# Reading the interface of a pseudoazurin minibinder

The target was pseudoazurin from Alphaproteobacteria, with this sequence: MLTRRNFMFSVAAMAGTGSALACPAPASVGNAHSVLMLNAACGDPDTPNVFEPAILRIKPGDSVTFVPTDAGHNSASKRGMIPNGADAWNGAMDTNLTVEFPIPGIYGHICLPHYEWGMVGLIVVGNDLSNLHSVKKVRHPGSARKVFRSLLKELEA

The starting design was an 81-residue minibinder: MLSEEQKRKAARGFLRELRRAGIDPESVSLEKAKKQLYYWVLAYSGIVPWDEEALEAFMAEISDDEAARIFREALLEEAAQ

The two are predicted to dock like this:
Amino acid sequence: MLTRRNFMFSVAAMAGTGSALACPAPASVGNAHSVLMLNAACGDPDTPNVFEPAILRIKPGDSVTFVPTDAGHNSASKRGMIPNGADAWNGAMDTNLTVEFPIPGIYGHICLPHYEWGMVGLIVVGNDLSNLHSVKKVRHPGSARKVFRSLLKELEA
Amino acid sequence: MLSEEQKRKAARGFLRELRRAGIDPESVSLEKAKKQLYYWVLAYSGIVPWDEEALEAFMAEISDDEAARIFREALLEEAAQ
């Protein structure tokens, strides 16, 4: 009768050549990027409802796809938190939405169902912080205020 | 003007989220429930633009009795599964 240790040793050798911990990871390939919409932060199940990455830096003209990795989320631009002349967006629940970003500046976005719980993010285009003052003036409900304040402070670092 | 069907779907979505989070629906204020109804309608629809003025107009338009009825009906639908 073979022991479980002998079987596990063989399986461990094969598993050691495979994938490590399977957190979903956002992608950036050339001028195309993704933001994942998740029920919990990767590696931290106590941080619910997040965009990953919470801050994404891209070049003018790049695209971002908001990916419904977990169900129950969307991405919508926050009024007052996008550059003048930029198009607003609101992705329908649980759909892949691709948005192009030709205009430099800071873009704030939210998950509408989880906005008051702090599911928010920033996209920074062209390292352009010229609308930072305007973005900081926007008021937010619930936990969104604290999360946006933290993210915006990170941009100033 | 939001349709009855849009509002019922949104109520079911919010109740499902409360269950996932382990939150008792009876612990949620009617004011918060009304706001969530509007947020869930927007998220399901994908309509642009969205703003706080539209939210405040919705909050002023929907009565407490209408909101309570919509959530009661959504709870009964859930219980019938």

The site consisted mostly of target loops. It offered nonpolar surface at Met93, Leu112 and Pro113, aromatic rings at His114, Tyr115 and Trp117, polar groups at Asn39, Asn49 and Asn90, and charges at Lys78, Arg79 and Glu116. The binder approached with the end of its first helix, its second helix, the loops following each, and the start of its third helix.

All structures and binding outcomes here were computed, and none was measured. Each variant was made from the best design so far, called the baseline, and compared with it. Mutations always refer to the binder.

## 1. Q36V

Q36V made predicted affinity much lower, and the starting design remained the baseline. Gln36, in the binder's second helix, had only grazed target Pro113, and valine grazed target Trp117 instead. Such light contacts did not explain so large a loss. Valine cannot hydrogen-bond through its side chain, and its branching near the backbone suits helices poorly, so either property may have contributed.

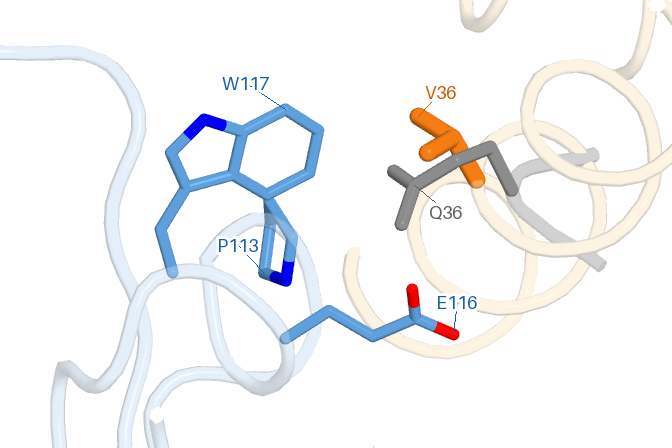
Q36V near target Pro113, Glu116 and Trp117, with the old side chain in gray, the new one in orange and target residues in blue. These views use one predicted model apiece and draw its polar contacts as dashes; the discussion ignores those that don't recur across predictions.

## 2. E52D

With E52D, predicted affinity was essentially unchanged, so the baseline kept glutamate. Both acids, at the start of the third helix, formed a salt bridge with target Lys78. Binder Trp50 also gained a hydrogen bond to the backbone of target Ser77, without evident benefit. The charge pair apparently tolerated a shorter side chain.

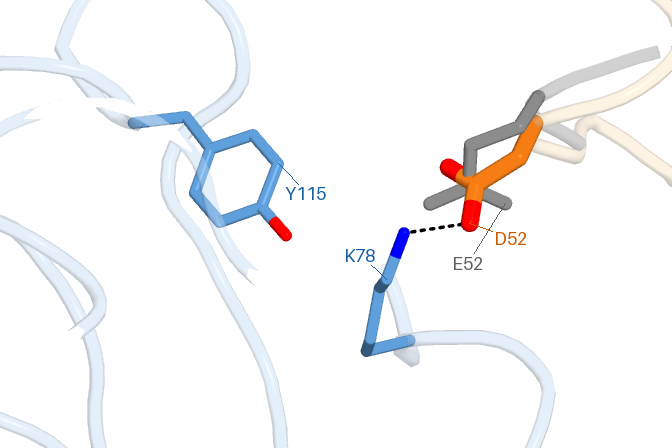
E52D beside target Lys78 and Tyr115.

## 3. R20Y + Y44G

Predicted affinity was far lower for R20Y + Y44G, and the pair was dropped. In the binder's first loop, Arg20 had lain against target Asn39 and hydrogen-bonded to Asn49, whereas tyrosine found no lasting partner. In the second helix, glycine gave up Tyr44's packing on target Met93 and made backbone hydrogen bonds to Asn90 and Gly91.

The binder also shifted. Its Glu17 stopped packing on target His114, and its Ala43, though now resting on target Met93, lost both its backbone bond to that residue and its contact with Pro113. The new bonds apparently could not compensate, but the blame could not be divided between the mutations.

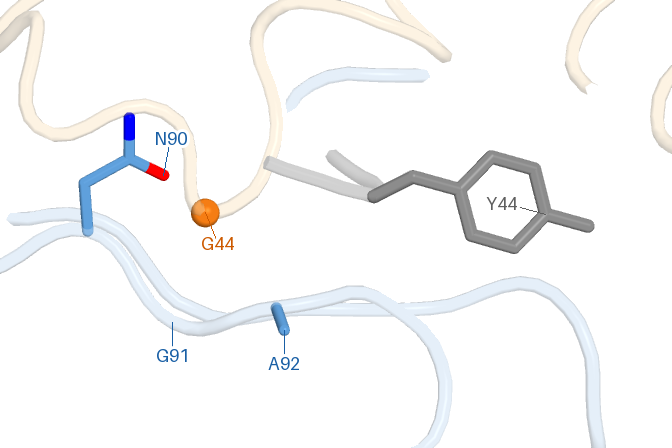
Y44G near target Asn90, Gly91 and Ala92, with the old binder laid onto the new pose.

## 4. Q36V + E52Q

Q36V + E52Q gave much lower predicted affinity and was set aside. The variant could not be placed reliably on the target, so its contacts could not be read. Glutamine lacks the charge that binder Glu52 had used to pair with target Lys78. However, Q36V had been very costly alone, so this result said little about position 52.

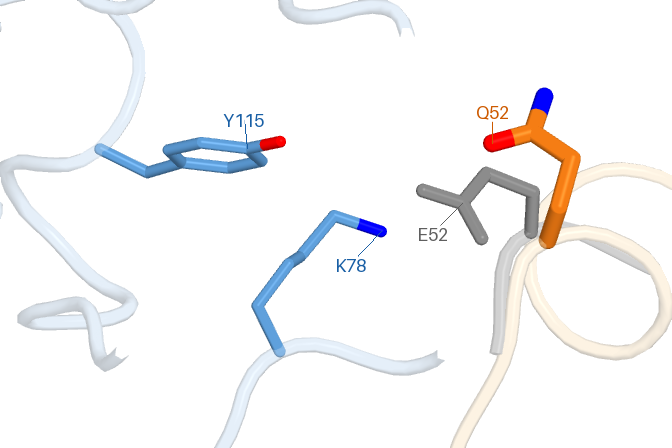
E52Q near target Lys78 and Tyr115, with the variant laid onto the earlier design's pose.

## 5. E17D + I47M

For E17D + I47M, predicted affinity was higher, and this variant became the baseline. Asp17, in the first helix, kept glutamate's hydrogen bond and packing with target His114 and also touched Trp117. Loop residue 47 bonded to target Asn90 through its backbone both before and after. Elsewhere, binder Ala43 gained contact with target Asn74, while binder Trp50 lost contact with target Lys78.

The shorter acid may have let the helix sit more snugly while still accepting a hydrogen bond from histidine, although neither mutation was tested alone.

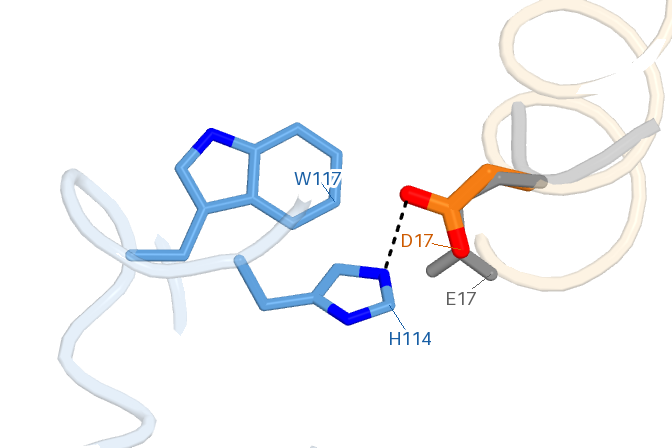
E17D beside target His114 and Trp117, with the old binder laid onto the new pose.

## 6. Y39F + W40Y

The aromatic substitutions Y39F + W40Y lowered predicted affinity and were not kept. Tyr39, in the second helix, had packed against target Leu112, Tyr115 and Glu116 and hydrogen-bonded to Glu116. Phenylalanine, which lacks the hydroxyl, retained only Leu112. Tyr40 still covered target Met93 and Pro113, as tryptophan had.

The binder moved, bringing its Leu18, Ala21 and Ile23 against target Trp117. The losses at position 39 offered the clearest explanation, but the smaller ring at 40 may also have mattered.

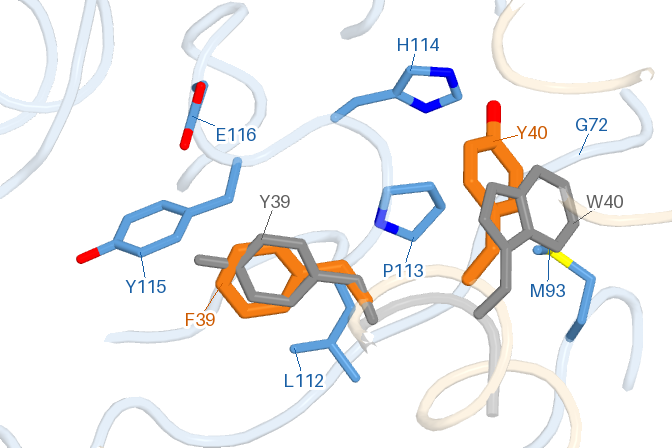
Y39F + W40Y among target residues including Met93, Leu112, Pro113, Tyr115 and Glu116.

## 7. D17M + E52Q

Predicted affinity was lower with D17M + E52Q, leaving the baseline as it was. Methionine packed against target Pro113, His114 and Trp117 but lacked aspartate's hydrogen bond to His114. Binder Gln52 lost the salt bridge to target Lys78 and made no stable contact. Extra nonpolar packing apparently did not repay the removal of these acids, though their separate costs were unknown.

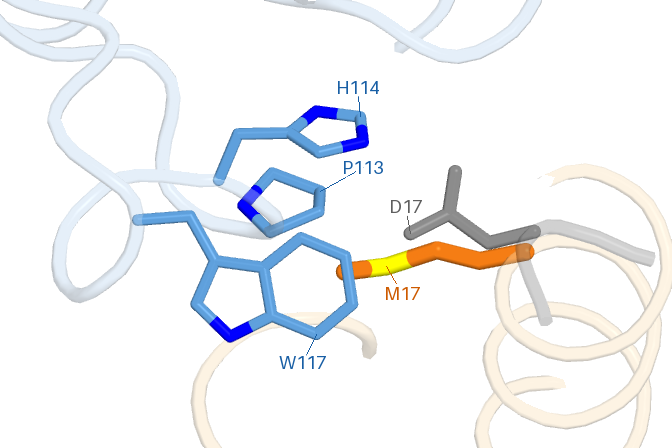
D17M beside target Pro113, His114 and Trp117.

## 8. Y39V

On its own, Y39V led to lower predicted affinity, so tyrosine stayed. Valine touched only target Leu112, losing Tyr115 and Glu116 just as phenylalanine had. Binder Lys32 replaced Lys35 as the salt-bridge partner of target Glu116. Binder Ala21 reached target Trp117, while binder Leu42 and Arg20 stopped packing on target Leu112 and Asn39, respectively.

Together, the replacements at 39 suggested that hydrophobicity was not enough. Tyrosine supplies both a ring to cover the surface and a hydroxyl to meet the target's carboxylate.

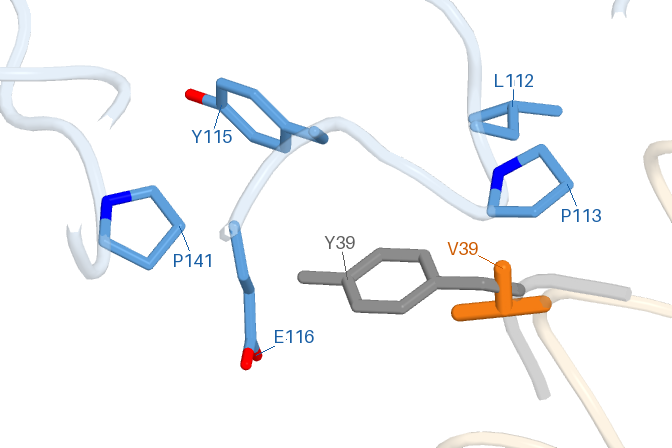
Y39V near target Leu112, Pro113, Tyr115, Glu116 and Pro141.

## 9. V41S + M47D

V41S + M47D raised predicted affinity, and both mutations entered the baseline. Position 41, in the second helix, had no persistent target contact as either residue. Asp47 preserved the backbone hydrogen bond to target Asn90, and binder Trp50 regained its packing on target Lys78.

The mutated residues' own contacts did not explain the gain. Either mutation might have helped indirectly, perhaps by positioning the loop that carried Trp50.

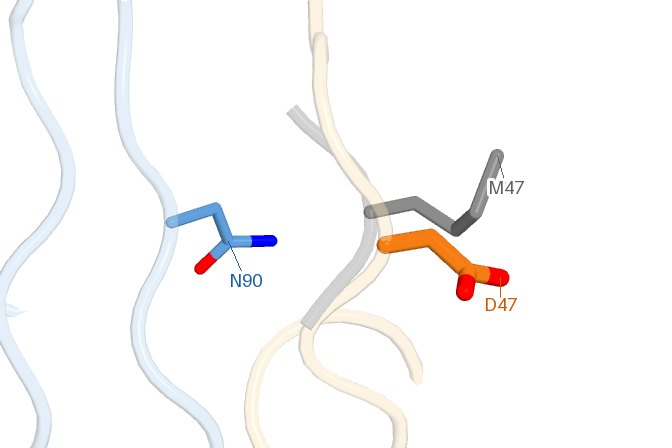
M47D beside target Asn90.

## 10. D17G + W50I

Under D17G + W50I, predicted affinity was much lower, and both were discarded. Glycine abandoned Asp17's contacts with target His114 and Trp117. Loop residue Trp50 had spread across target Lys78, Ile110, Leu112 and Tyr115, with a backbone hydrogen bond to Arg79. Isoleucine reached only Asn90 and Leu112, while binder Gln36 gained contact with target Trp117.

A small branched side chain probably could not fill the space of an indole ring. With position 17 stripped at the same time, however, the loss could not be assigned to W50I alone.

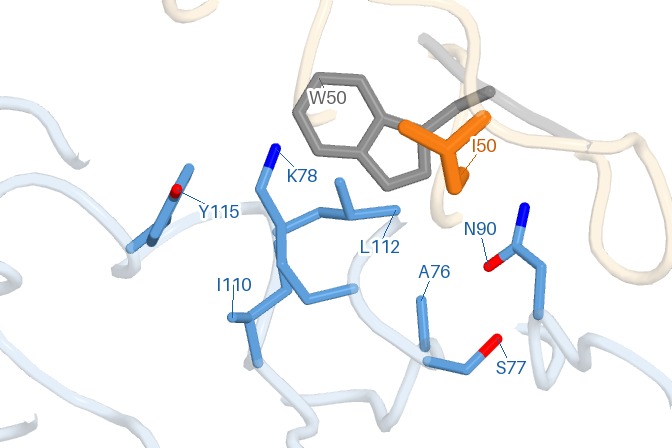
W50I among target residues including Lys78, Asn90, Ile110, Leu112 and Tyr115.

## 11. P25L + L30R

Predicted affinity held about level with P25L + L30R, and the baseline stood. Neither position 25, in the first loop, nor position 30, in the second helix, engaged the target consistently before or after. That separation probably explained why even a new charge made little difference.

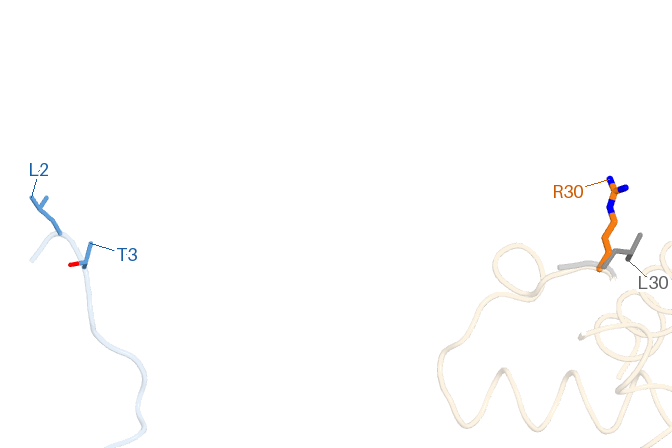
L30R with target Leu2 and Thr3.

## 12. K7L

K7L left predicted affinity about the same and was not adopted. This first-helix position lay away from the target as both lysine and leucine. Trading a charge for a hydrophobic group presumably offered nothing without a target surface to bury it against.

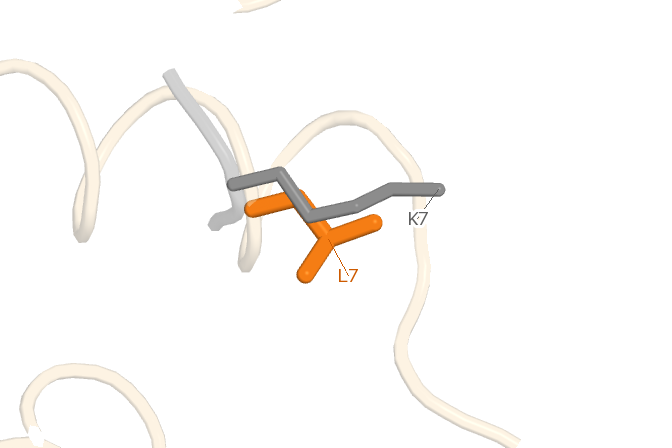
K7L, with no target residue close enough to be drawn.

## 13. L18V

There was no appreciable change in predicted affinity with L18V, so leucine was retained. Leu18, in the first helix, had rested on target Trp117. The shorter valine lost that contact, while binder Gln36 picked it up. Either the leucine contact was worth little or the new one made up for it.

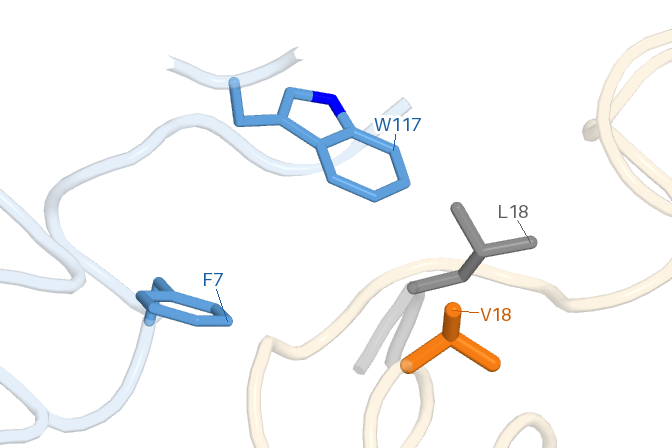
L18V near target Phe7 and Trp117.

## 14. R20N + Y44R

The pair R20N + Y44R had far lower predicted affinity and was not carried forward. Binder Arg20 had only brushed target Asn39 in this baseline, and asparagine made no stable contact. Arg44 still packed on target Met93, and binder Ile23 gained contact with target Trp117.

These modest changes did not account for the size of the loss. A charged side chain may cover methionine less favorably than an aromatic ring does. Still, both variants that replaced Tyr44 also replaced Arg20, so their roles remained entangled.

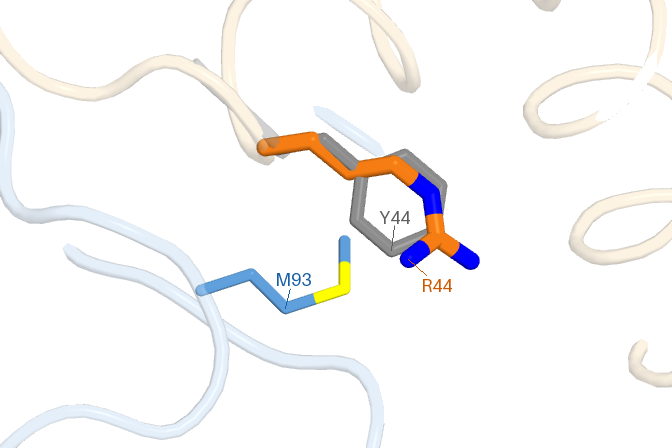
Y44R beside target Met93.

## 15. A21P

Predicted affinity was higher with A21P, which joined the baseline. Neither alanine nor proline made lasting target contact from this position in the first loop, but the binder settled differently. Its Arg20 gained a hydrogen bond to target Asn39, and its Ile23 and Gln36 packed on target Trp117.

Proline restricts the backbone and may have held the loop in a shape that presented its neighbors better. This single mutation showed that a residue could help the prediction without itself gripping the target.

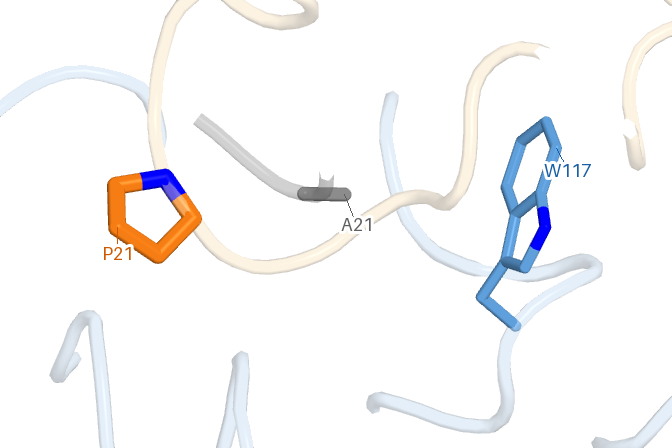
A21P near target Trp117.

## 16. D17E + E52Y

D17E + E52Y left predicted affinity far lower, and the baseline was retained. Binder Glu17 kept aspartate's hydrogen bond and packing with target His114. Binder Glu52 had by then only skimmed target Lys78, and tyrosine lay against target Arg139 instead. Binder Lys32 lost contact with target Trp117, and the backbone bond to target Asn90 passed from binder Asp47 to Val48.

The longer acid or the bulky, uncharged ring may have disturbed the fit, but the contacts did not show which.

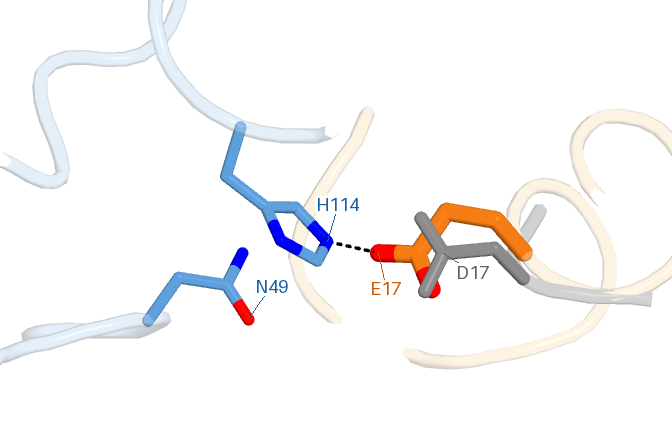
D17E near target Asn49 and His114.

## The final design

The best design overall was variant 15: MLSEEQKRKAARGFLRDLRRPGIDPESVSLEKAKKQLYYWSLAYSGDVPWDEEALEAFMAEISDDEAARIFREALLEEAAQ

Relative to the start, it carried E17D + A21P + V41S + I47D. Its predicted affinity was much higher, and its interface was modelled with confidence.

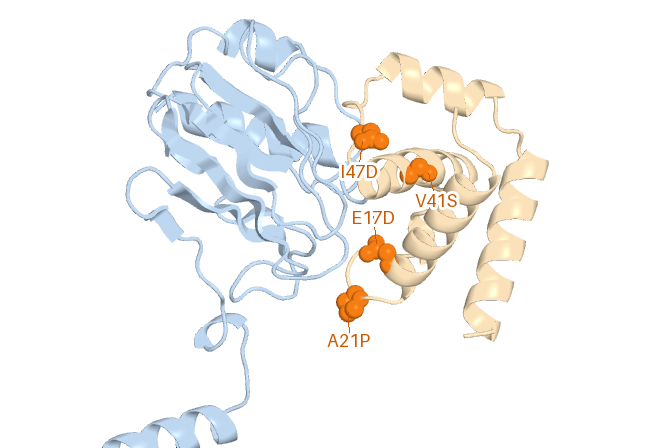
The whole final complex, with the target in pale blue, the binder in pale orange and side chains that differ from the start as orange spheres.

## What the predictions favored

The modelled interface centered on aromatic binder residues. Tyr39 covered target Leu112 and Tyr115 and hydrogen-bonded to Glu116, which also paired with binder Lys35. Binder Trp40 and Tyr44 covered target Met93, while binder Trp50 spanned target Lys78, Ile110, Leu112 and Tyr115. The evidence was most direct for Tyr39, since the other rings were changed only in pairs of mutations.

Around this core, the predictions favored an acid at binder position 17, probably aspartate, to meet target His114. They also favored glutamine over valine at 36, where it finally bonded to the backbone of target Pro113 and joined binder Phe14, Ile23, Ser27 and Lys32 around target Trp117. Proline suited position 21, beside the arginine at 20 that reached target Asn39. Backbone bonds tied binder Leu42 and Asp47 to target Asn90, and binder Ala43 to target Met93. Ser41 and Asp47 were favored as a pair, and either acid served at 52.

The predictions argued against valine at 36 or 39, and against combinations that shrank the interface rings, removed the acids at 17 or 52, or replaced Arg20 and Tyr44. The substitutions tried at 7, 18, 25 and 30 offered no predicted gain.